# Mutations in a minibinder against a Microbacterium XRE family transcriptional regulator

Target sequence: MSEDQGAAAAIGAAVRAHRRERGLSMRDLAARIGTSQPFVSNIENGRIFPSLRTLTLLAEALDVSSDRLLPAPERVDSLNVDAFPRAPGEAATRRVLAAPGRVLQTRRLELAAGELEPRPHTHPGEEVVRVVRGSATLLRESEPPRPLPASESLWITGTTPHRLRAGEQGALVLIVASGAGEEAHS

Starting binder sequence: MSEEEKEEIREILILYSLVMPRILKKFEDVVKKGGEGSEEKQEKLEKEFRKVAKEFMEIKNLLN

Predicted starting complex, target first:
Amino acid sequence: MSEDQGAAAAIGAAVRAHRRERGLSMRDLAARIGTSQPFVSNIENGRIFPSLRTLTLLAEALDVSSDRLLPAPERVDSLNVDAFPRAPGEAATRRVLAAPGRVLQTRRLELAAGELEPRPHTHPGEEVVRVVRGSATLLRESEPPRPLPASESLWITGTTPHRLRAGEQGALVLIVASGAGEEAHS
Amino acid sequence: MSEEEKEEIREILILYSLVMPRILKKFEDVVKKGGEGSEEKQEKLEKEFRKVAKEFMEIKNLLN
Repeated sequence: MSEDQGAAAAIGAAVRAHRRERGLSMRDLAARIGTSQPFVSNIENGRIFPSLRTLTLLAEALDVSSDRLLPAPERVDSLNVDAFPRAPGEAATRRVLAAPGRVLQTRRLELAAGELEPRPHTHPGEEVVRVVRGSATLLRESEPPRPLPASESLWITGTTPHRLRAGEQGALVLIVASGAGEEAHS
Repeated sequence: MSEEEKEEIREILILYSLVMPRILKKFEDVVKKGGEGSEEKQEKLEKEFRKVAKEFMEIKNLLN
């Protein structure tokens, strides 16, 4: 089973759940978005991976935020997980981050207590920064320092030079570039 | 896989779950703005979304 089918199934399950919560038949939902009942059925059963335009229409018809229809960590069916090659002693997160064919640039940054990244970074487009353990402060040119406690995520403009300083207990930080995550100018 | 490693993978999944709605918001903004190049931008966002959703599922499958 391809991962496209798994993602389509997760989206379809969310659509079905919200449709039922509103008391709508599949025919009712189809009428609301200007399509056929078989098309809605195919989405709900994971046979079609809906376009972003279709997701927008569904969210409007179901009166929910569009993100409620998207895959989430707790809604995914179990599948066989030994798909990634391993190096001996390599942490699973490094294998995930280094897997071939990733479209998102993801960095794992581990900073010792009080450590400041030695150089500012830039990246085309946007980044989301998330502190997994400890705490950090985001430093950007011409902006006040922005504290980031554990479990906090922040979207930033990647083209503004930025770097992190870890708090007193260090920091583990994950950073994902979105949209224009193509390689930086070199 | 250790429990610490599973927690870090869940954190990666949380990040991916933030990216997908961001792409959708960008798509909505492109549609509202319209103009020259709107369809090309929409197509790029559609492709990006599908790839990110696929990656999310690949990573999620590691937890089972």

All structures and binding changes described here were predicted computationally rather than measured.

## L45A

L45, in the binder's second helix, only grazed target L52. The mutation was predicted to have no appreciable effect on affinity, and the starting design remained the incumbent, the best design so far. Alanine kept the marginal contact, suggesting that the longer side chain contributed little.

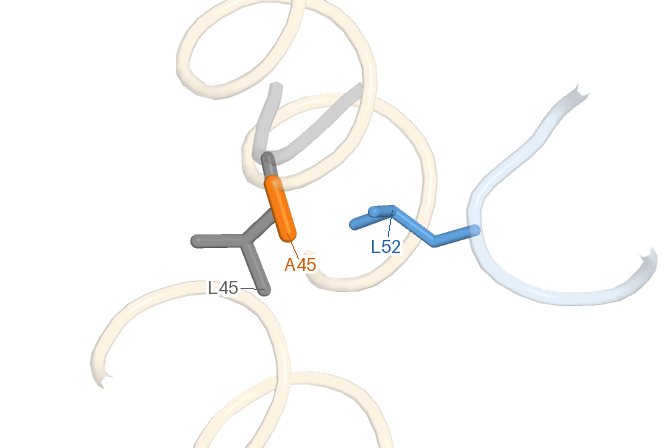
L45A beside target L52, with the old side chain in gray, the new in orange and target residues in blue. Each close-up shows one of several predicted models, with close polar atoms joined by dashes; some don't hold up in repeat predictions, and the text doesn't count them.

## L15F+E46M

In the first helix, L15 lay against target V128, R130, L174 and V176. In the second, E46 touched target S51 and hydrogen-bonded to the L52 backbone. The variant was predicted to lose affinity. Phenylalanine kept the same partners, while methionine added target F49 but lost the hydrogen bond. Either aromatic crowding or that loss could have been responsible.

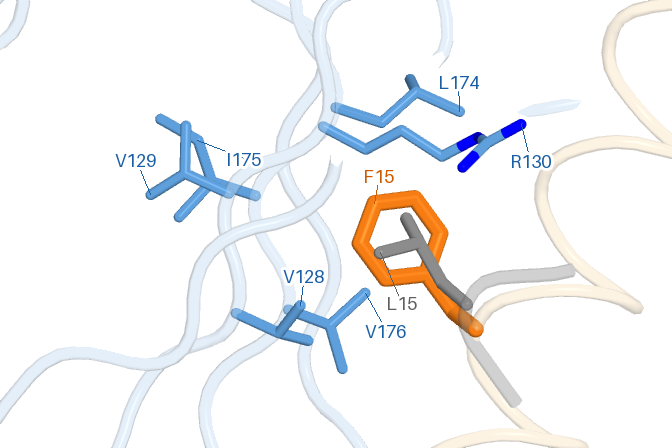
L15F among target V128, R130, L174 and V176.

## R50W+L63M

Binder R50 formed a salt bridge with target D4 and touched target F49; L63, near the binder's C-terminus, had no consistent partner. Modelled binding was impaired. Tryptophan met target I11, F49 and L52, and methionine reached L79, N80 and F84. These gains may not have offset losing the salt bridge and several contacts of binder F49 and A53.

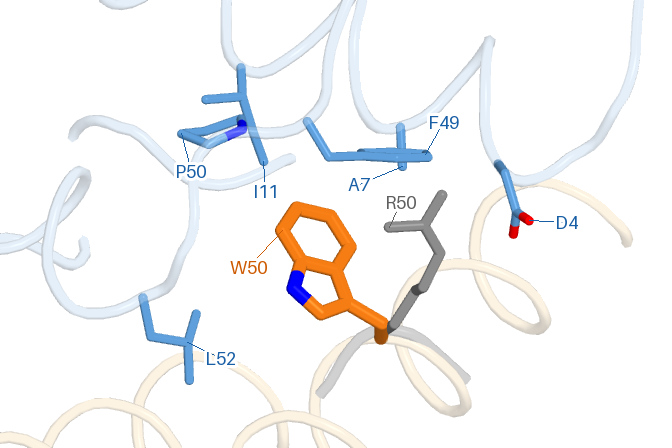
R50W with target D4, I11, F49 and L52.

## E8Y+E48K

Binder E8 hydrogen-bonded to target T93 and formed salt bridges with R108 and R133, while binder E48 hydrogen-bonded to the target's G179 backbone. Together, the mutations increased predicted affinity, and this variant became the incumbent. Tyrosine settled among target P85, P88, L97, R108 and L174, a largely nonpolar site that plausibly suited a ring. Lysine hydrogen-bonded to target S178 and approached acidic E182, so either mutation could have helped.

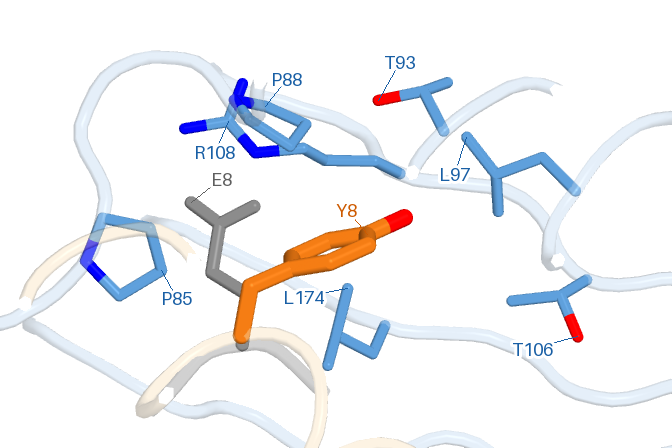
E8Y among target P85, P88, L97, R108 and L174.

## I12L

I12, in the first helix, contacted target V96, T106 and L174. The predicted effect on affinity was detrimental. Leucine met target L97, A98 and T106 instead, and binder E4, Y8 and E11 lost contacts with the target's F84–P85 segment. Side-chain shape therefore seemed to matter beyond hydrophobicity.

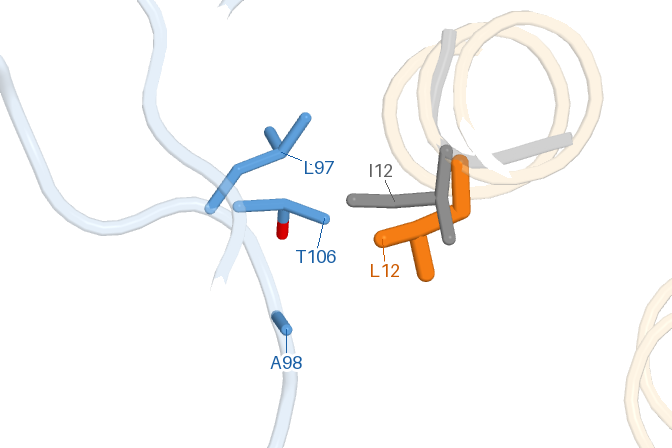
I12L near target L97, A98 and T106, with the old binder superimposed on the new pose.

## P21M

P21, within the first helix, rested against target D67 and L70. The variant was expected to bind about as well as the incumbent and was not retained. Methionine kept only D67; better helix geometry may have balanced the lost contact.

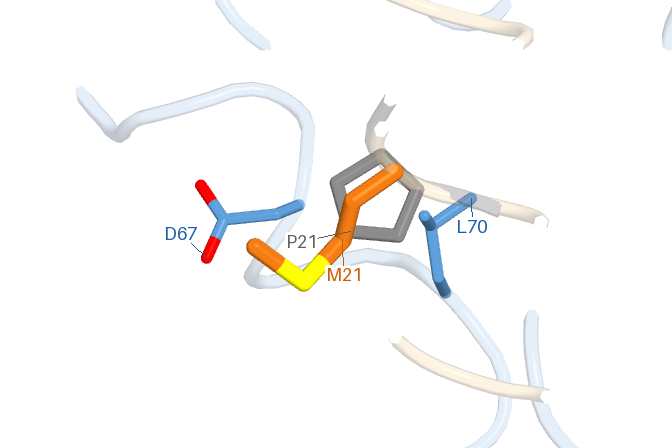
P21M beside target D67 and L70.

## F27W

F27, late in the first helix, lay against target L52 and R53. Predicted binding improved, and the mutation joined the incumbent. Tryptophan kept the same partners, while binder R50 gained a hydrogen bond to the target's F49 backbone. The broader ring may have covered the leucine and arginine more fully.

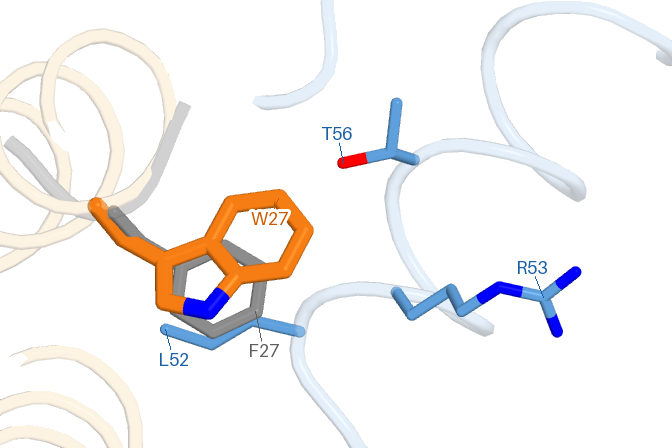
F27W against target L52, R53 and T56.

## K51W

K51, in the second helix, touched target V103. The change decreased the binder's computed affinity. Tryptophan found no further partner, and distant contacts shifted: binder Y8 left target L174, and binder E11 switched its salt bridge from target R130 to R108. The bulk may have disturbed the binder's overall seating.

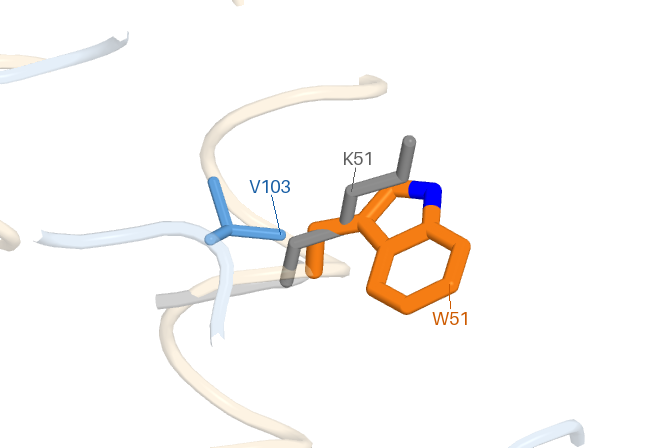
K51W beside target V103.

## V19L+W27N

Binder V19 contacted target L104 and W155, and binder W27 covered target L52 and R53. The expected effect on affinity was unfavorable. Leucine kept valine's partners, whereas asparagine retained only L52. Losing the ring was a plausible cause, although crowding at position 19 could not be excluded.

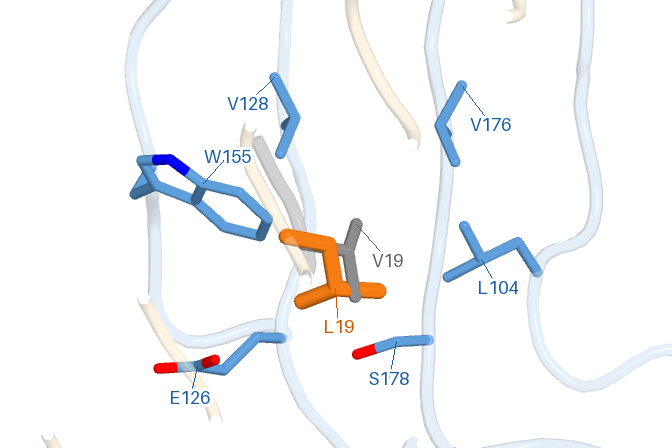
V19L near target L104, V128 and W155.

## K26A

K26, in the first helix, formed a salt bridge with target E126. The variant was predicted to keep roughly the incumbent's affinity and was not adopted. Alanine merely brushed target A180 and A184. The bridge appeared dispensable, perhaps because binder R22 also paired with E126.

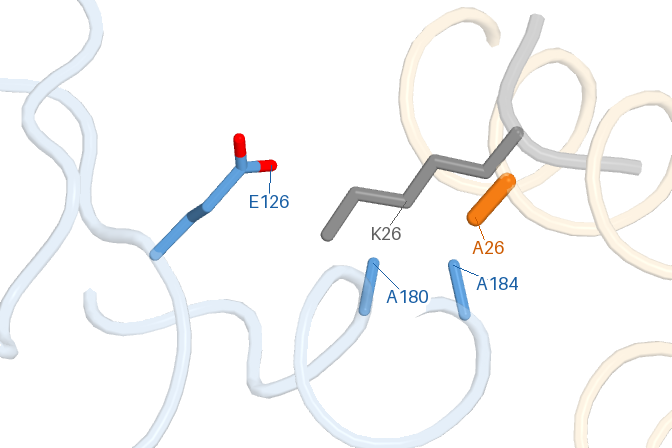
K26A with target E126, A180 and A184.

## Y8I+K48L

In the incumbent, Y8 contacted target F84, P88 and L174, and K48 touched target V103. Modelled binding was severely impaired. Isoleucine reached only target A83 and F84, and leucine only G179. Hydrophobicity alone apparently could not replace the ring's reach, the lysine's charge, or both.

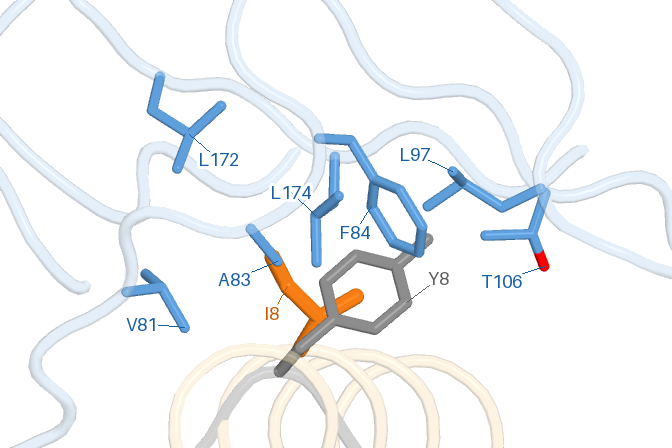
Y8I with target A83, F84, L97 and L174.

## L24T+V52Q

L24, in the first helix, touched target L52 and S66, while V52, in the second, met target L104. The pair sharply decreased predicted affinity. Both new residues kept those partners, and threonine added a hydrogen bond to S66. Placing polar groups against the target's leucines probably cost more than that bond returned.

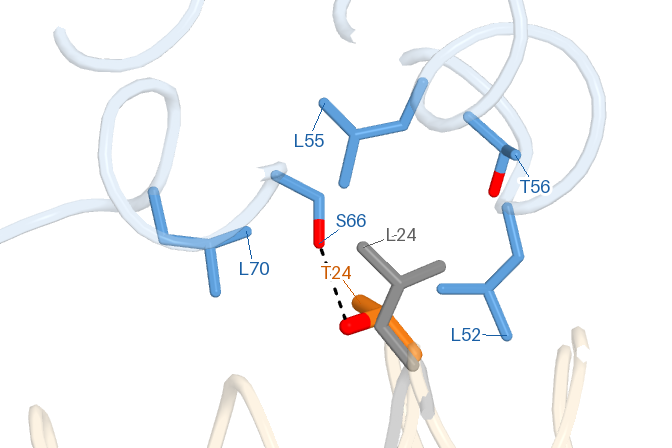
L24T near target L52, S66 and L70.

## R22Y

R22, in the first helix, formed a salt bridge with target E126 and lay against W155. The predicted effect on affinity was strongly detrimental. Tyrosine kept W155 but lost the bridge, and binder E11 also lost its pairing with target R130. Unlike the charge at position 26, this one appeared important.

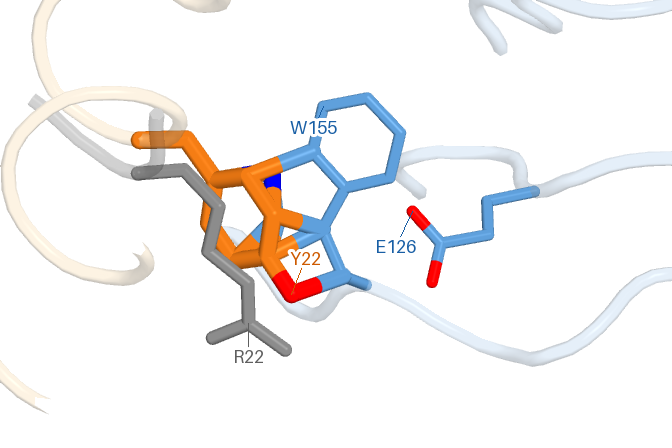
R22Y beside target E126 and W155.

## L15K

Binder L15 sat among the target's strand residues V128, R130, L174 and V176. The variant was expected to lose much affinity. Lysine retained only L174 and V176, and neighboring binder E11 and I14 also lost contacts. A positive charge was probably costly in a hydrophobic patch bordered by arginine.

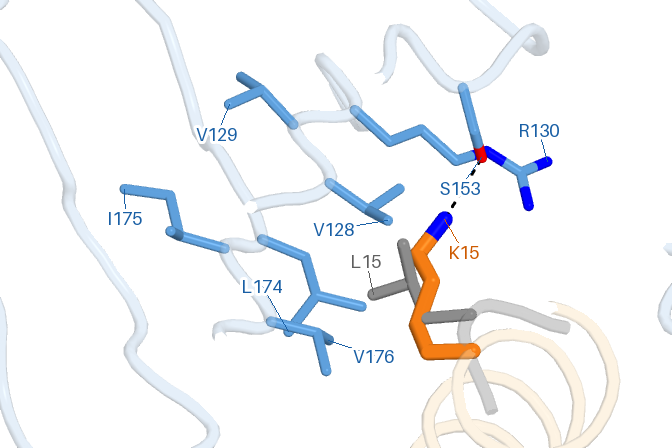
L15K among target V128, R130, L174 and V176.

## L24I

Binder L24 contacted target L52 and S66. In the prediction, binding improved, and this variant became the incumbent. Isoleucine kept S66 and exchanged L52 for target L70. Its branching may have fitted this surface better while preserving the nonpolar character that threonine lacked.

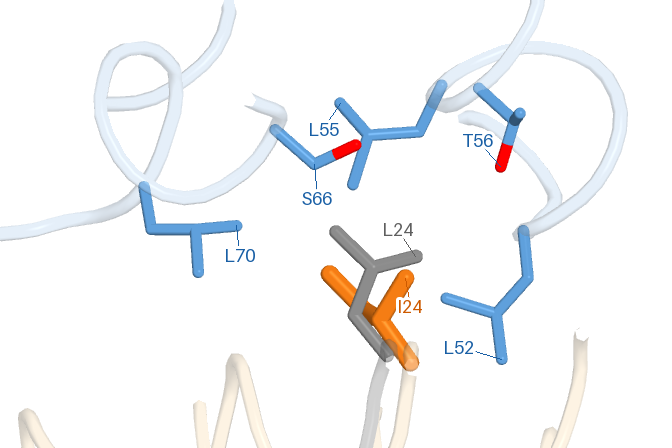
L24I near target L52, S66 and L70.

## M57K+E58K

Late in the second helix, M57 contacted target E3, G6, A7 and P71. Binder E58 formed a salt bridge with target R102 but also lay near acidic E3. The mutations greatly decreased computed affinity. K57 kept only G6 and A7, while K58 touched E3 and lost R102. The lost packing and bridge apparently outweighed any relief of charge repulsion.

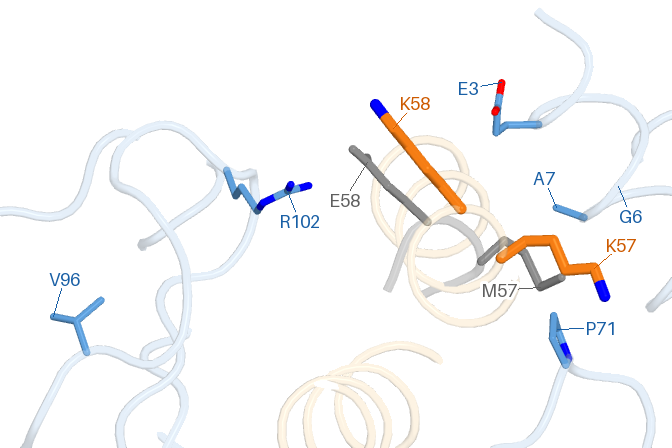
M57K+E58K with target E3, G6, A7, P71 and R102.

## E55L+F56M

Binder E55 formed a salt bridge with target R102 and hydrogen-bonded to the V103 backbone, while binder F56 covered the target's P71–P73 loop. The predicted effect on affinity was markedly detrimental. Leucine touched only target P100, and methionine only P71. The loss of polar anchoring, aromatic coverage or both was the likely cause.

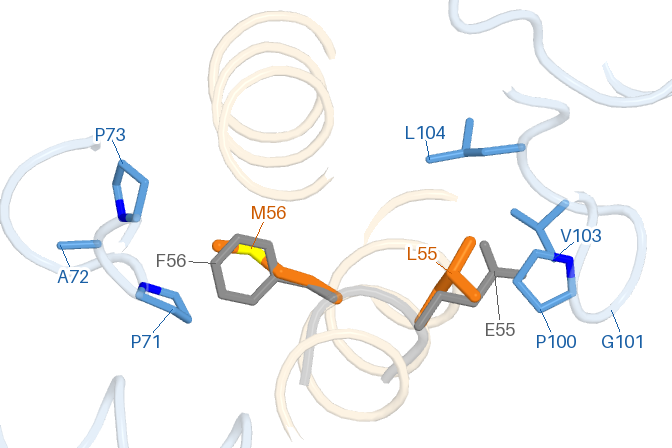
E55L+F56M with target P71, A72, P73, P100 and V103.

## Y8E+W27Y

Binder Y8 now contacted target F84, P85, T93, L97 and L174, and binder W27 touched target L52, R53 and T56. The variant was predicted to lose affinity. Glutamate regained its salt bridge with target R108 but otherwise kept only F84, and tyrosine lost T56. Reduced coverage at either site could have accounted for the decline.

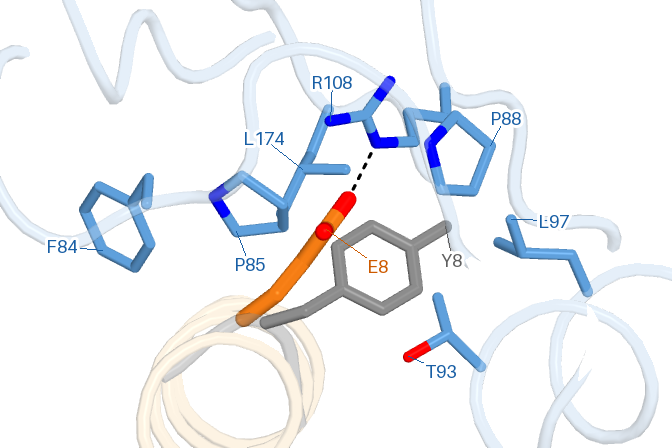
Y8E among target F84, P85, L97, R108 and L174.

## The final design and the target's preferences

The best design carried E8Y+L24I+F27W+E48K. Its interface was modelled with confidence, and its predicted binding was far better than that of the starting design.

Final binder sequence: MSEEEKEYIREILILYSLVMPRIIKKWEDVVKKGGEGSEEKQEKLEKKFRKVAKEFMEIKNLLN

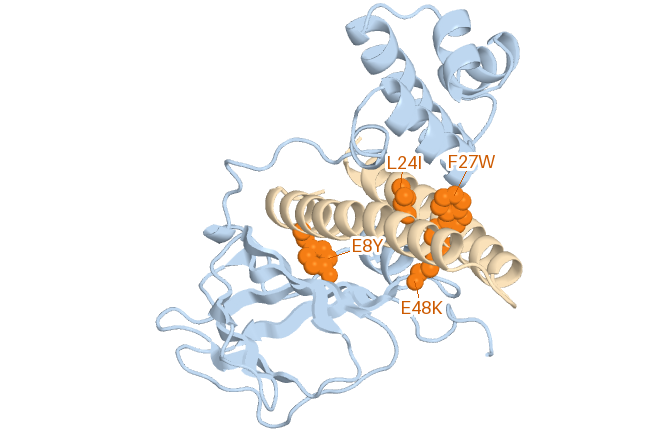
The final complex, with the target in pale blue, the binder in pale orange and the mutated side chains as orange spheres.

Along the binder's first helix, the predictions favored closely fitted hydrophobic side chains: isoleucine at 12 and leucine at 15 against the target's strands around L174, isoleucine at 24 beside target L70, and tryptophan at 27 over target L52 and R53. They also favored arginine at 22, paired with target E126. Tyrosine at 8, between target F84 and L174, and lysine at 48, near target E182, were supported as a pair.

In the second helix, evidence came mostly from paired mutations and was less specific. It favored keeping E46 and R50, nonpolar V52, F56 and M57, and acidic E55 and E58 facing target R102. Binder positions 21, 26 and 45 tolerated the substitutions tried. The predictions argued against placing charged or polar groups on hydrophobic patches, adding bulk at binder position 51, and giving up the salt bridges of binder R22, E55 and E58.